The binder covered a patch of strand, loop and helix on the beta subunit of an aromatic-ring-hydroxylating dioxygenase from Gammaproteobacteria. Every structure and every effect on binding described here came from computation, and none was measured.

The target sequence was: MSENQLYTRVSEFLSLEADLLDHKAYDEWLALWEKSGLYIVPVEHDVTDFANHLNVAYDDDEMRQLRIARLSNGEAVSTVGAENTVRTLSRIRILEASDELVTVRCAYCLYENNKNGVRAFPANVEFILKPTEDSFLIQQKVARVMKSNEHLTTVSYLF

The 65-residue minibinder started as: EKKYPVLLKKGEPKFITKEELIEALKEAAEKGEPVANSINVDLDEEELEEVKKIVKEAVEKKKKQ

The predicted pose of the binder on its target:
């Protein structure tokens, strides 16, 4: 696969992942994950030993399913007043690529519309993707949300 | 008293107080388990620094055992 073909496929996959979340296609979003994959939202931005530091989220397969169930049923307190989201992606960079994994970094912003207006959650997001025959599976997603090390605000949705 | 929606790694999701959340995070760190499994709600900078200190101390204590 050429570098241009890889970039195009990665960009399409990241766009799909964000589109599924924005449209609450949660079963399809869960299917994007390697079973052993981890969804991580750290508090401190310069940490990579995630299990030994405070995280907003550190989700394995079971926890991702529980989080989705909460969002789908309206049981999450943070979903009160929230109507919809828009996710934007840019600055997509492939940092490493092999037959086993593709490491990707991008600029990311989640816009949440609620009764008090629109909130923006800019982030640097890193993915570790496992290539498959036709697509990818997510082995790790790390969302480094701006100002997470200063305060945490309830977010109605996943990053 | 304000309660926070929390997803714990093992067991049912529940709504707990800030004090209960802090204790759960401390216990996870002391057991060597991943620290934080849920959406935190409205921690200001001072509260966040307190929680970070508690987790760091518990992790360091576990490493010395």
């Amino acid at each position: 696969m050429s570098e241009n073909q890889l970039y195009t496929r990665v960009s399409e996959f990241l766009s799909l992942e964000a589109d599924l979340l924005d449209h609450k296609a949660y079963d399809e979003w869960l299917a994007l994950w390697e079973k052993s994959g981890l969804y991580i939202v750290p508090v401190e931005h310069d940490v990579t030993d995630f299990a030994n530091h405070l995280n907003v989220a550190y989700d394995d397969d079971e926890m991702r399913q529980l989080r989705i169930a909460r969002l789908s049923n309206g049981e999450a307190v943070s979903t009160v007043g929230a109507e919809n989201t828009v996710r934007t992606l840019s600055r997509i960079r492939i940092l490493e690529a092999s037959d086993e994994l593709v490491t990707v970094r991008c600029a990311y912003c989640l816009y949440e519309n609620n009764k008090n207006g629109v909130r923006a959650f800019p982030a640097n997001v890193e993915f570790i993707l496992k290539p498959t025959e036709d697509s990818f599976l997510i082995q790790q997603k790390v969302a480094r949300v701006m100002k997470s090390n200063e305060h945490l605000t309830t977010v109605s949705y996943l990053f | 008293e304000k309660k926070y929606p929390v997803l714990l790694k093992k067991g049912e999701p529940k709504f707990i107080t800030k004090e209960e959340l802090i204790e759960a995070l401390k216990e996870a760190a002391e057991k060597g388990e991943p620290v934080a499994n849920s959406i935190n709600v409205d921690l200001d900078e001072e509260e966040l620094e307190e929680v970070k200190k508690i987790v760091k101390e518990a992790v360091e204590k576990k490493k010395k055992q």

In this first working design, binder V35 made backbone hydrogen bonds with target N55, while binder L25 and V51 rested against target L54. Binder L7 lay along the target helix bearing L66, R67 and R70, and binder L48 sat against target V43 and the stretch from N149 to L152.

The first variant carried E45→R, in the binder's third helix, and predicted binding was essentially unchanged. The glutamate had leaned on target E150 and shared a backbone hydrogen bond with it, whereas arginine formed a salt bridge. The new charge pair may only have made up for the lost contacts, and E45 stayed.

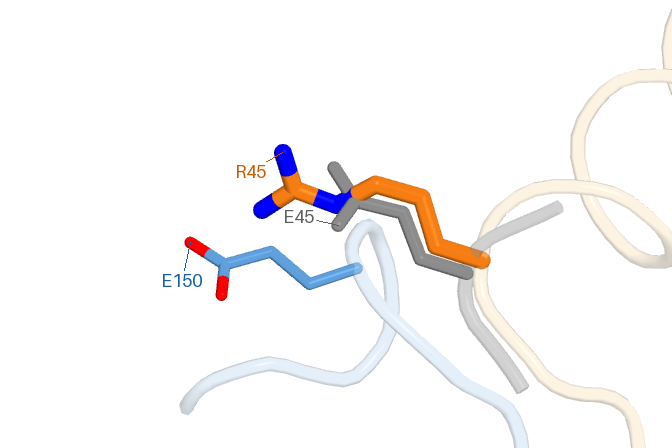
E45→R is shown beside target E150, with the old side chain gray, the new one orange and the target residue blue. Dashes in these pictures mark polar contacts in a single prediction; a bond that most other predictions lack is treated as absent in the text.

Together, E33→Y, P34→F, L48→Y and V59→T reduced predicted binding. In a binder loop, E33 had grazed target A51 and P34 had rested on target Y58; in the third helix, L48 had met target V43 and L152, and V59 target N52. The variant could not be placed reliably. Three new aromatic rings may have crowded the interface, but no single substitution could be blamed.

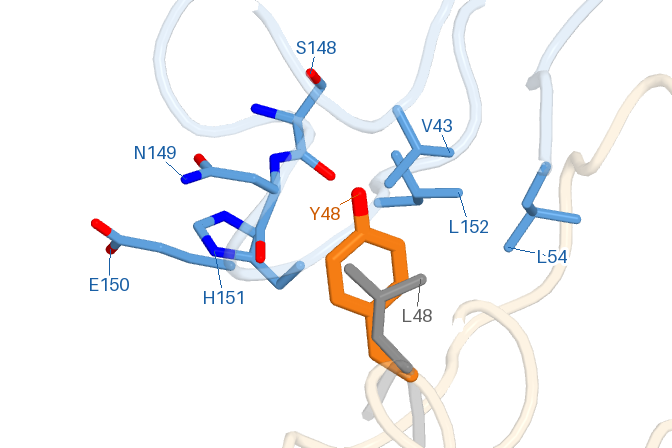
L48→Y is overlaid on the earlier pose, near target V43, L54 and S148 through L152.

V35→Y, in the binder's third strand, reduced predicted binding. Valine had hydrogen-bonded through its backbone to target N55, and the variant had no dependable bound structure. Valine's branched side chain favors strands, so a bulky tyrosine may have disturbed that pairing.

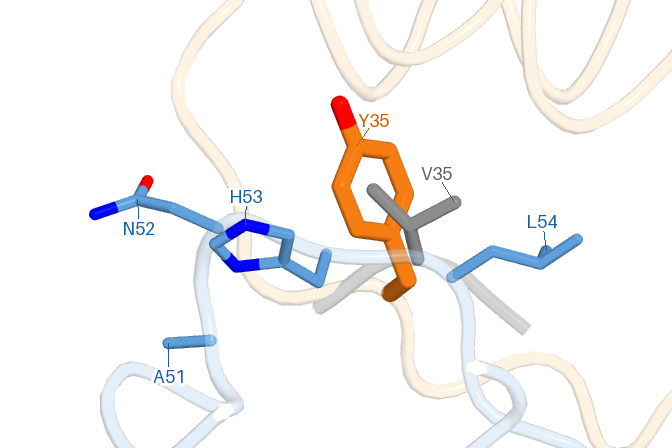
V35→Y appears with target A51, N52, H53 and L54.

With V41→N in the binder's second helix, predicted binding was reduced. Valine had only brushed target L152 and T154, and where asparagine settled was uncertain. A polar amide may have been a poor neighbor for the target leucine.

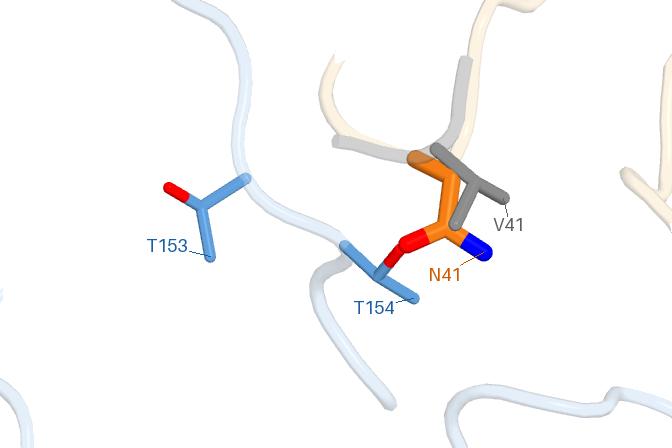
V41→N is laid onto the earlier pose beside target T153 and T154.

Combining N40→Y, L43→T, E45→S and V59→K reduced predicted binding. Binder L43 and E45 had made backbone hydrogen bonds with target L152 and E150, respectively, while N40 had skimmed target T153 and T154, and V59 had met target N52. With no trustworthy placement for the variant, the cause remained open.

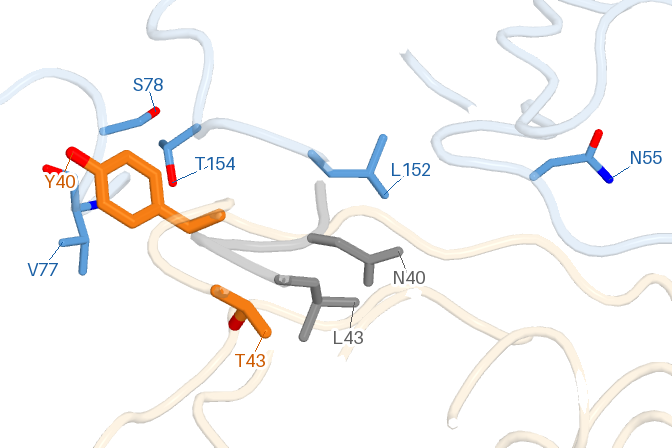
N40→Y and L43→T are superimposed on the earlier pose, with target N55, V77, S78, L152 and T154.

D42→T, in the second helix, reduced predicted binding. Aspartate had made only glancing contact with target L152, T153 and T154, and the variant's position was unresolved. Such light contacts did not explain the loss.

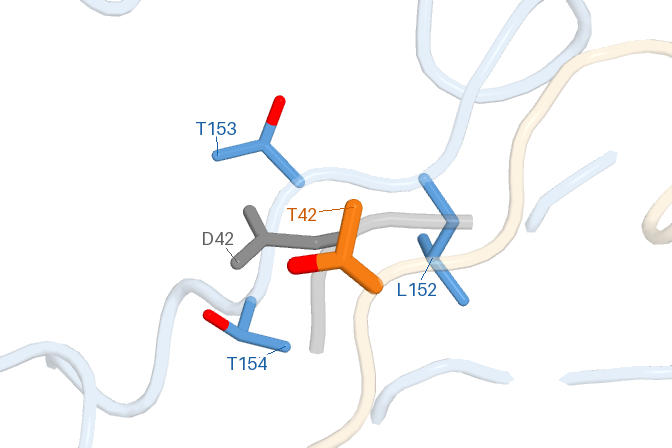
D42→T is drawn alongside target L152, T153 and T154.

After F15→M in the binder's second strand, predicted binding was about the same. Phenylalanine had scarcely reached target V77, so its ring perhaps contributed little, although methionine's contacts could not be established. The substitution was not kept.

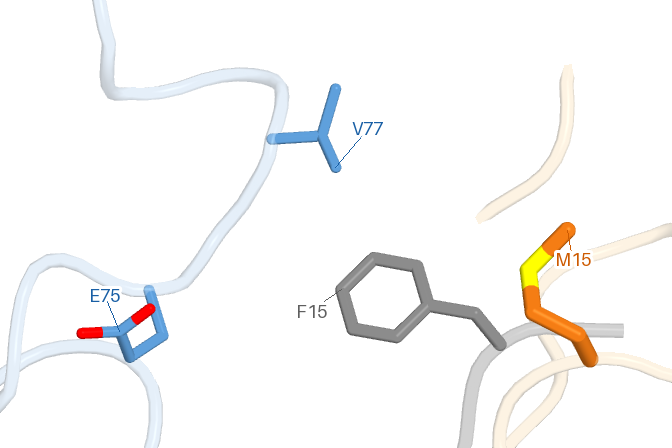
F15→M is shown with target E75 and V77.

The loop substitution L43→P reduced predicted binding. Leucine had shared a backbone hydrogen bond with target L152, and no reliable arrangement emerged with proline. Proline lacks an amide hydrogen and restricts the backbone, either of which could have upset this loop.

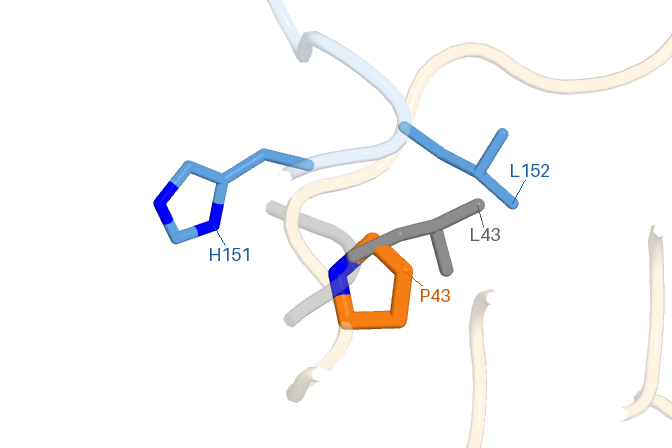
L43→P appears beside target H151 and L152.

A variant bearing L7→Q, P34→V, V41→Q and L48→T showed reduced predicted binding. Its contacts were uncertain, but binder L7 had lain against the target helix, P34 against target Y58, V41 near target L152, and L48 against target V43. Making three of these positions polar plausibly cost hydrophobic packing, though their effects were not separated.

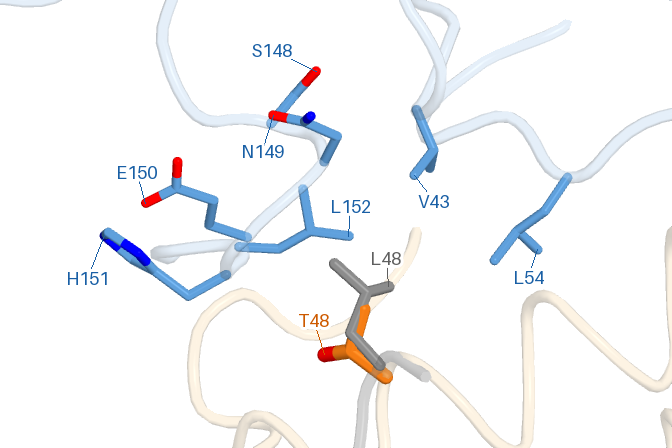
L48→T is overlaid on the earlier pose among target V43, L54 and S148 through L152.

With V6→S, P13→M, N40→V and V41→A, predicted binding improved, and this became the working design. In the second helix, positions 40 and 41 had only skirted the target's L152 to T154 stretch; now V40 nestled against target L54 and V56, and A41 against V56. Methionine kept proline's contact with target R70, while position 6 had no lasting contact before or after.

Elsewhere, binder N37 gained a backbone hydrogen bond with target N55, binder A36 reached target A57, and binder V55 met target L54. The backbone bond from binder L43 to target L152 disappeared, as did the contacts of binder L7 with target R70 and binder L48 with target N149. Small nonpolar side chains may have seated the binder closer to the target strand, but the credit belonged to all four substitutions jointly.

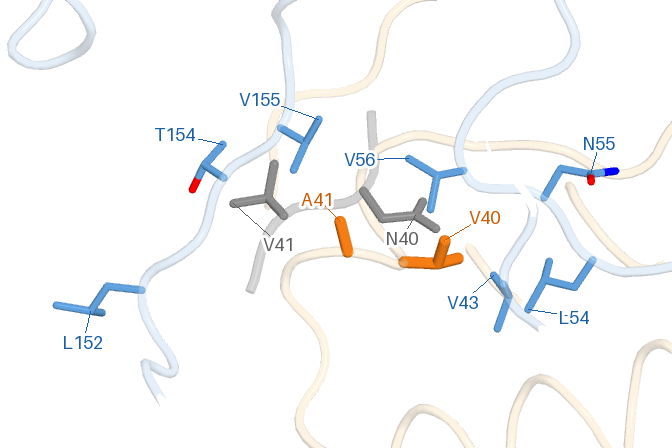
N40→V and V41→A are shown with target residues including L54, N55, V56 and L152.

K26→E, in the binder's first helix, reduced predicted binding relative to this working design. Neither residue touched the target consistently, although binder L7 lost contact with target R67. No direct contact accounted for the effect of reversing this charge.

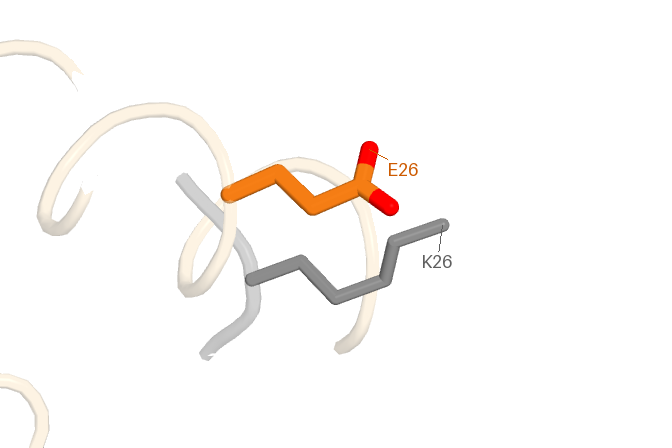
K26→E is shown with the old binder laid onto the new pose and no target residue close enough to draw.

When L8→N was made in the first strand, predicted binding was reduced. Leucine had grazed target M63 and L66, and asparagine grazed only L66. Next door, binder L7 exchanged target R67 for R70, suggesting a small shift of the strand along the target helix.

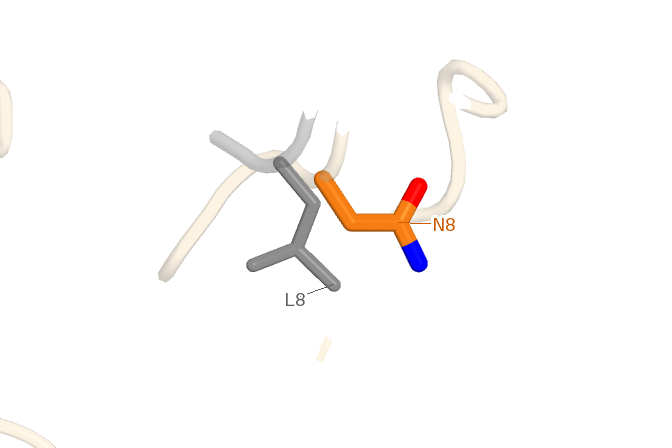
L8→N is pictured with no target residue in drawing range.

I39→A, in the second helix, greatly improved predicted binding and was carried forward. Neither side chain held a contact with the target. However, binder P34 now rested on target A51 and binder V35 gained a backbone hydrogen bond to that same alanine, while binder K52 lost a salt bridge with target E44. The benefit was probably indirect, with less bulk letting the nearby binder strand settle against the target loop.

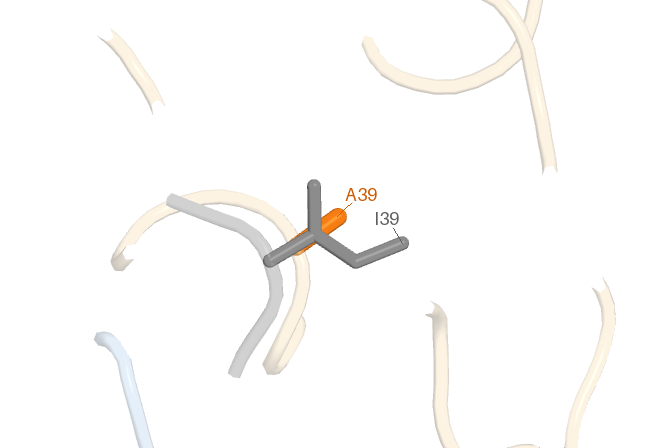
I39→A appears without target residues, none being near enough to draw.

With G11→A in the second strand, predicted binding was sharply reduced. Glycine's backbone had hydrogen-bonded to target R70, whereas alanine kept no stable contact. Binder E12 picked up target R70 and M63, and binder K9 formed a salt bridge with target E62, but binder L7 lost target M63 and R67, and binder M13 lost R70. Glycine may have allowed a backbone shape that alanine could not easily adopt.

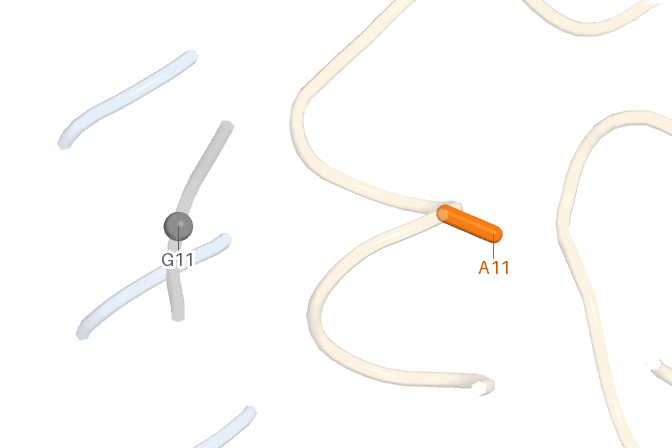
G11→A is shown with the old binder overlaid on the new pose and no target residue within range.

L8→N, made this time in the design containing A39, improved predicted binding and joined the working design. Leucine had lightly touched target M63 and L66; asparagine brushed only M63, and binder K9 ceased to lean on that methionine. These contacts did not explain the gain. The same substitution had reduced predicted binding before I39→A, so its value apparently depended on the rest of the binder.

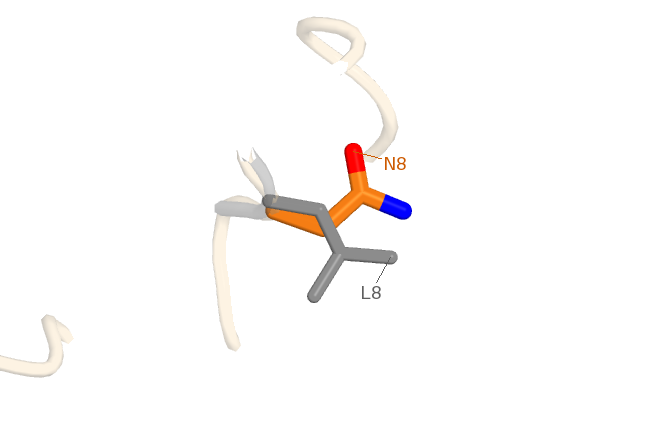
L8→N is seen close up, with no target residue near enough to include.

A36→I, in the third strand, strongly reduced predicted binding. Like alanine, isoleucine lay against target N55, A57 and Y58. Yet neighboring binder V35 lost its backbone hydrogen bond with target A51 and one to target N55, and binder L7 lost target R67. The larger side chain probably wedged the strand away from its partners.

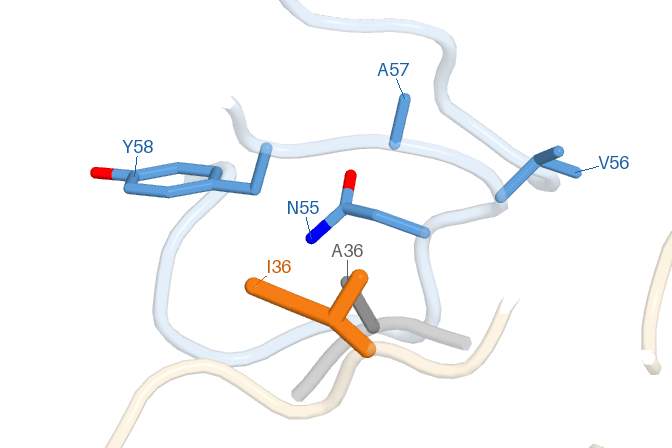
A36→I is drawn against target N55, V56, A57 and Y58.

L7→F left predicted binding roughly unchanged. In the first strand, leucine had contacted target M63, R67 and V155; phenylalanine kept M63 and R67 and reached L66 and R70 in place of V155. Binder V35 also lost its backbone bond with target A51. Gains and losses seemed to cancel, and leucine was retained.

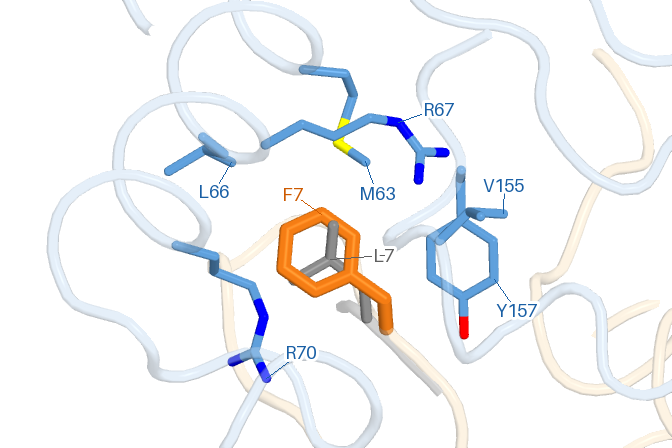
L7→F appears among target M63, L66, R67, R70, V155 and Y157.

With K9→R, P34→L, S38→L and K52→I together, predicted binding was greatly reduced, and the binder shifted on the target. Binder position 38 lost its backbone hydrogen bond with target V56, and position 34 moved from target A51 and Y58 to N52 and H53. Binder position 52 kept target V43 but traded E44 for N149, while position 9 lost its slight contact with the target helix. Binder V35 gave up bonds to target A51 and N55, and binder A36 left target Y58. Disrupted strand pairing was a likely cause, though it could not be assigned to one substitution.

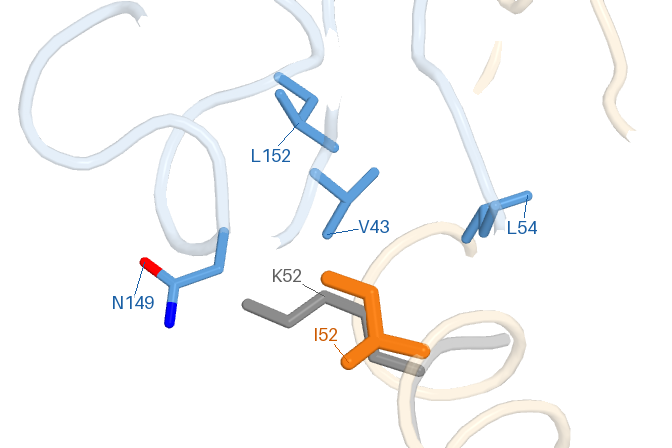
K52→I is shown near target V43, L54, N149 and L152, with the old binder laid onto the new pose.

The best design overall carried V6→S, L8→N, P13→M, I39→A, N40→V and V41→A. Its predicted binding was greatly improved over the start, and its interface was modelled with confidence.

Its sequence was: EKKYPSLNKKGEMKFITKEELIEALKEAAEKGEPVANSAVADLDEEELEEVKKIVKEAVEKKKKQ

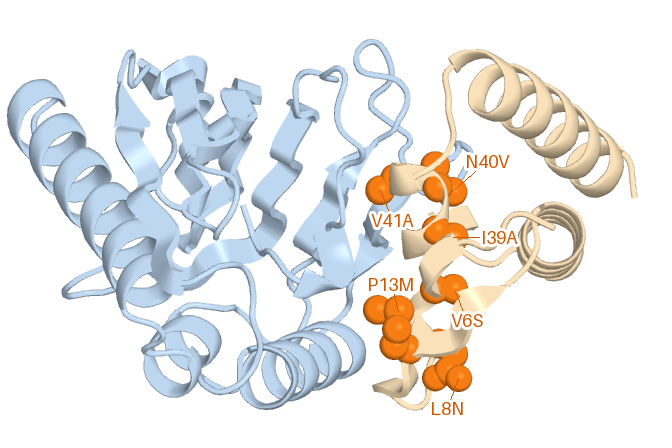
The whole final complex shows the target in pale blue and the binder in pale orange, with side chains that differ from the start as orange spheres.

Above all, the predictions favored a binder whose backbone paired closely with the target, with V35, N37 and S38 hydrogen-bonding along target A51, N55 and V56. They preferred compact side chains around that pairing: valine at binder position 35, alanine at 36, and alanine at 39, even though it made no steady contact. Nonpolar packing surrounded it, with binder L25, V40, V51 and V55 on target L54, binder V40 and A41 on target V56, binder P34 on target A51 and Y58, and binder L48 on target V43. Toward the target helix, the favored design had hydrophobic residues at binder positions 7 and 13 and a glycine at 11.

The predictions argued against adding bulk at binder positions 11, 35 and 36, and against glutamate at 26. An added salt bridge or a larger hydrophobic side chain was not enough by itself; what they favored was a snug fit that preserved the backbone hydrogen bonds to the target.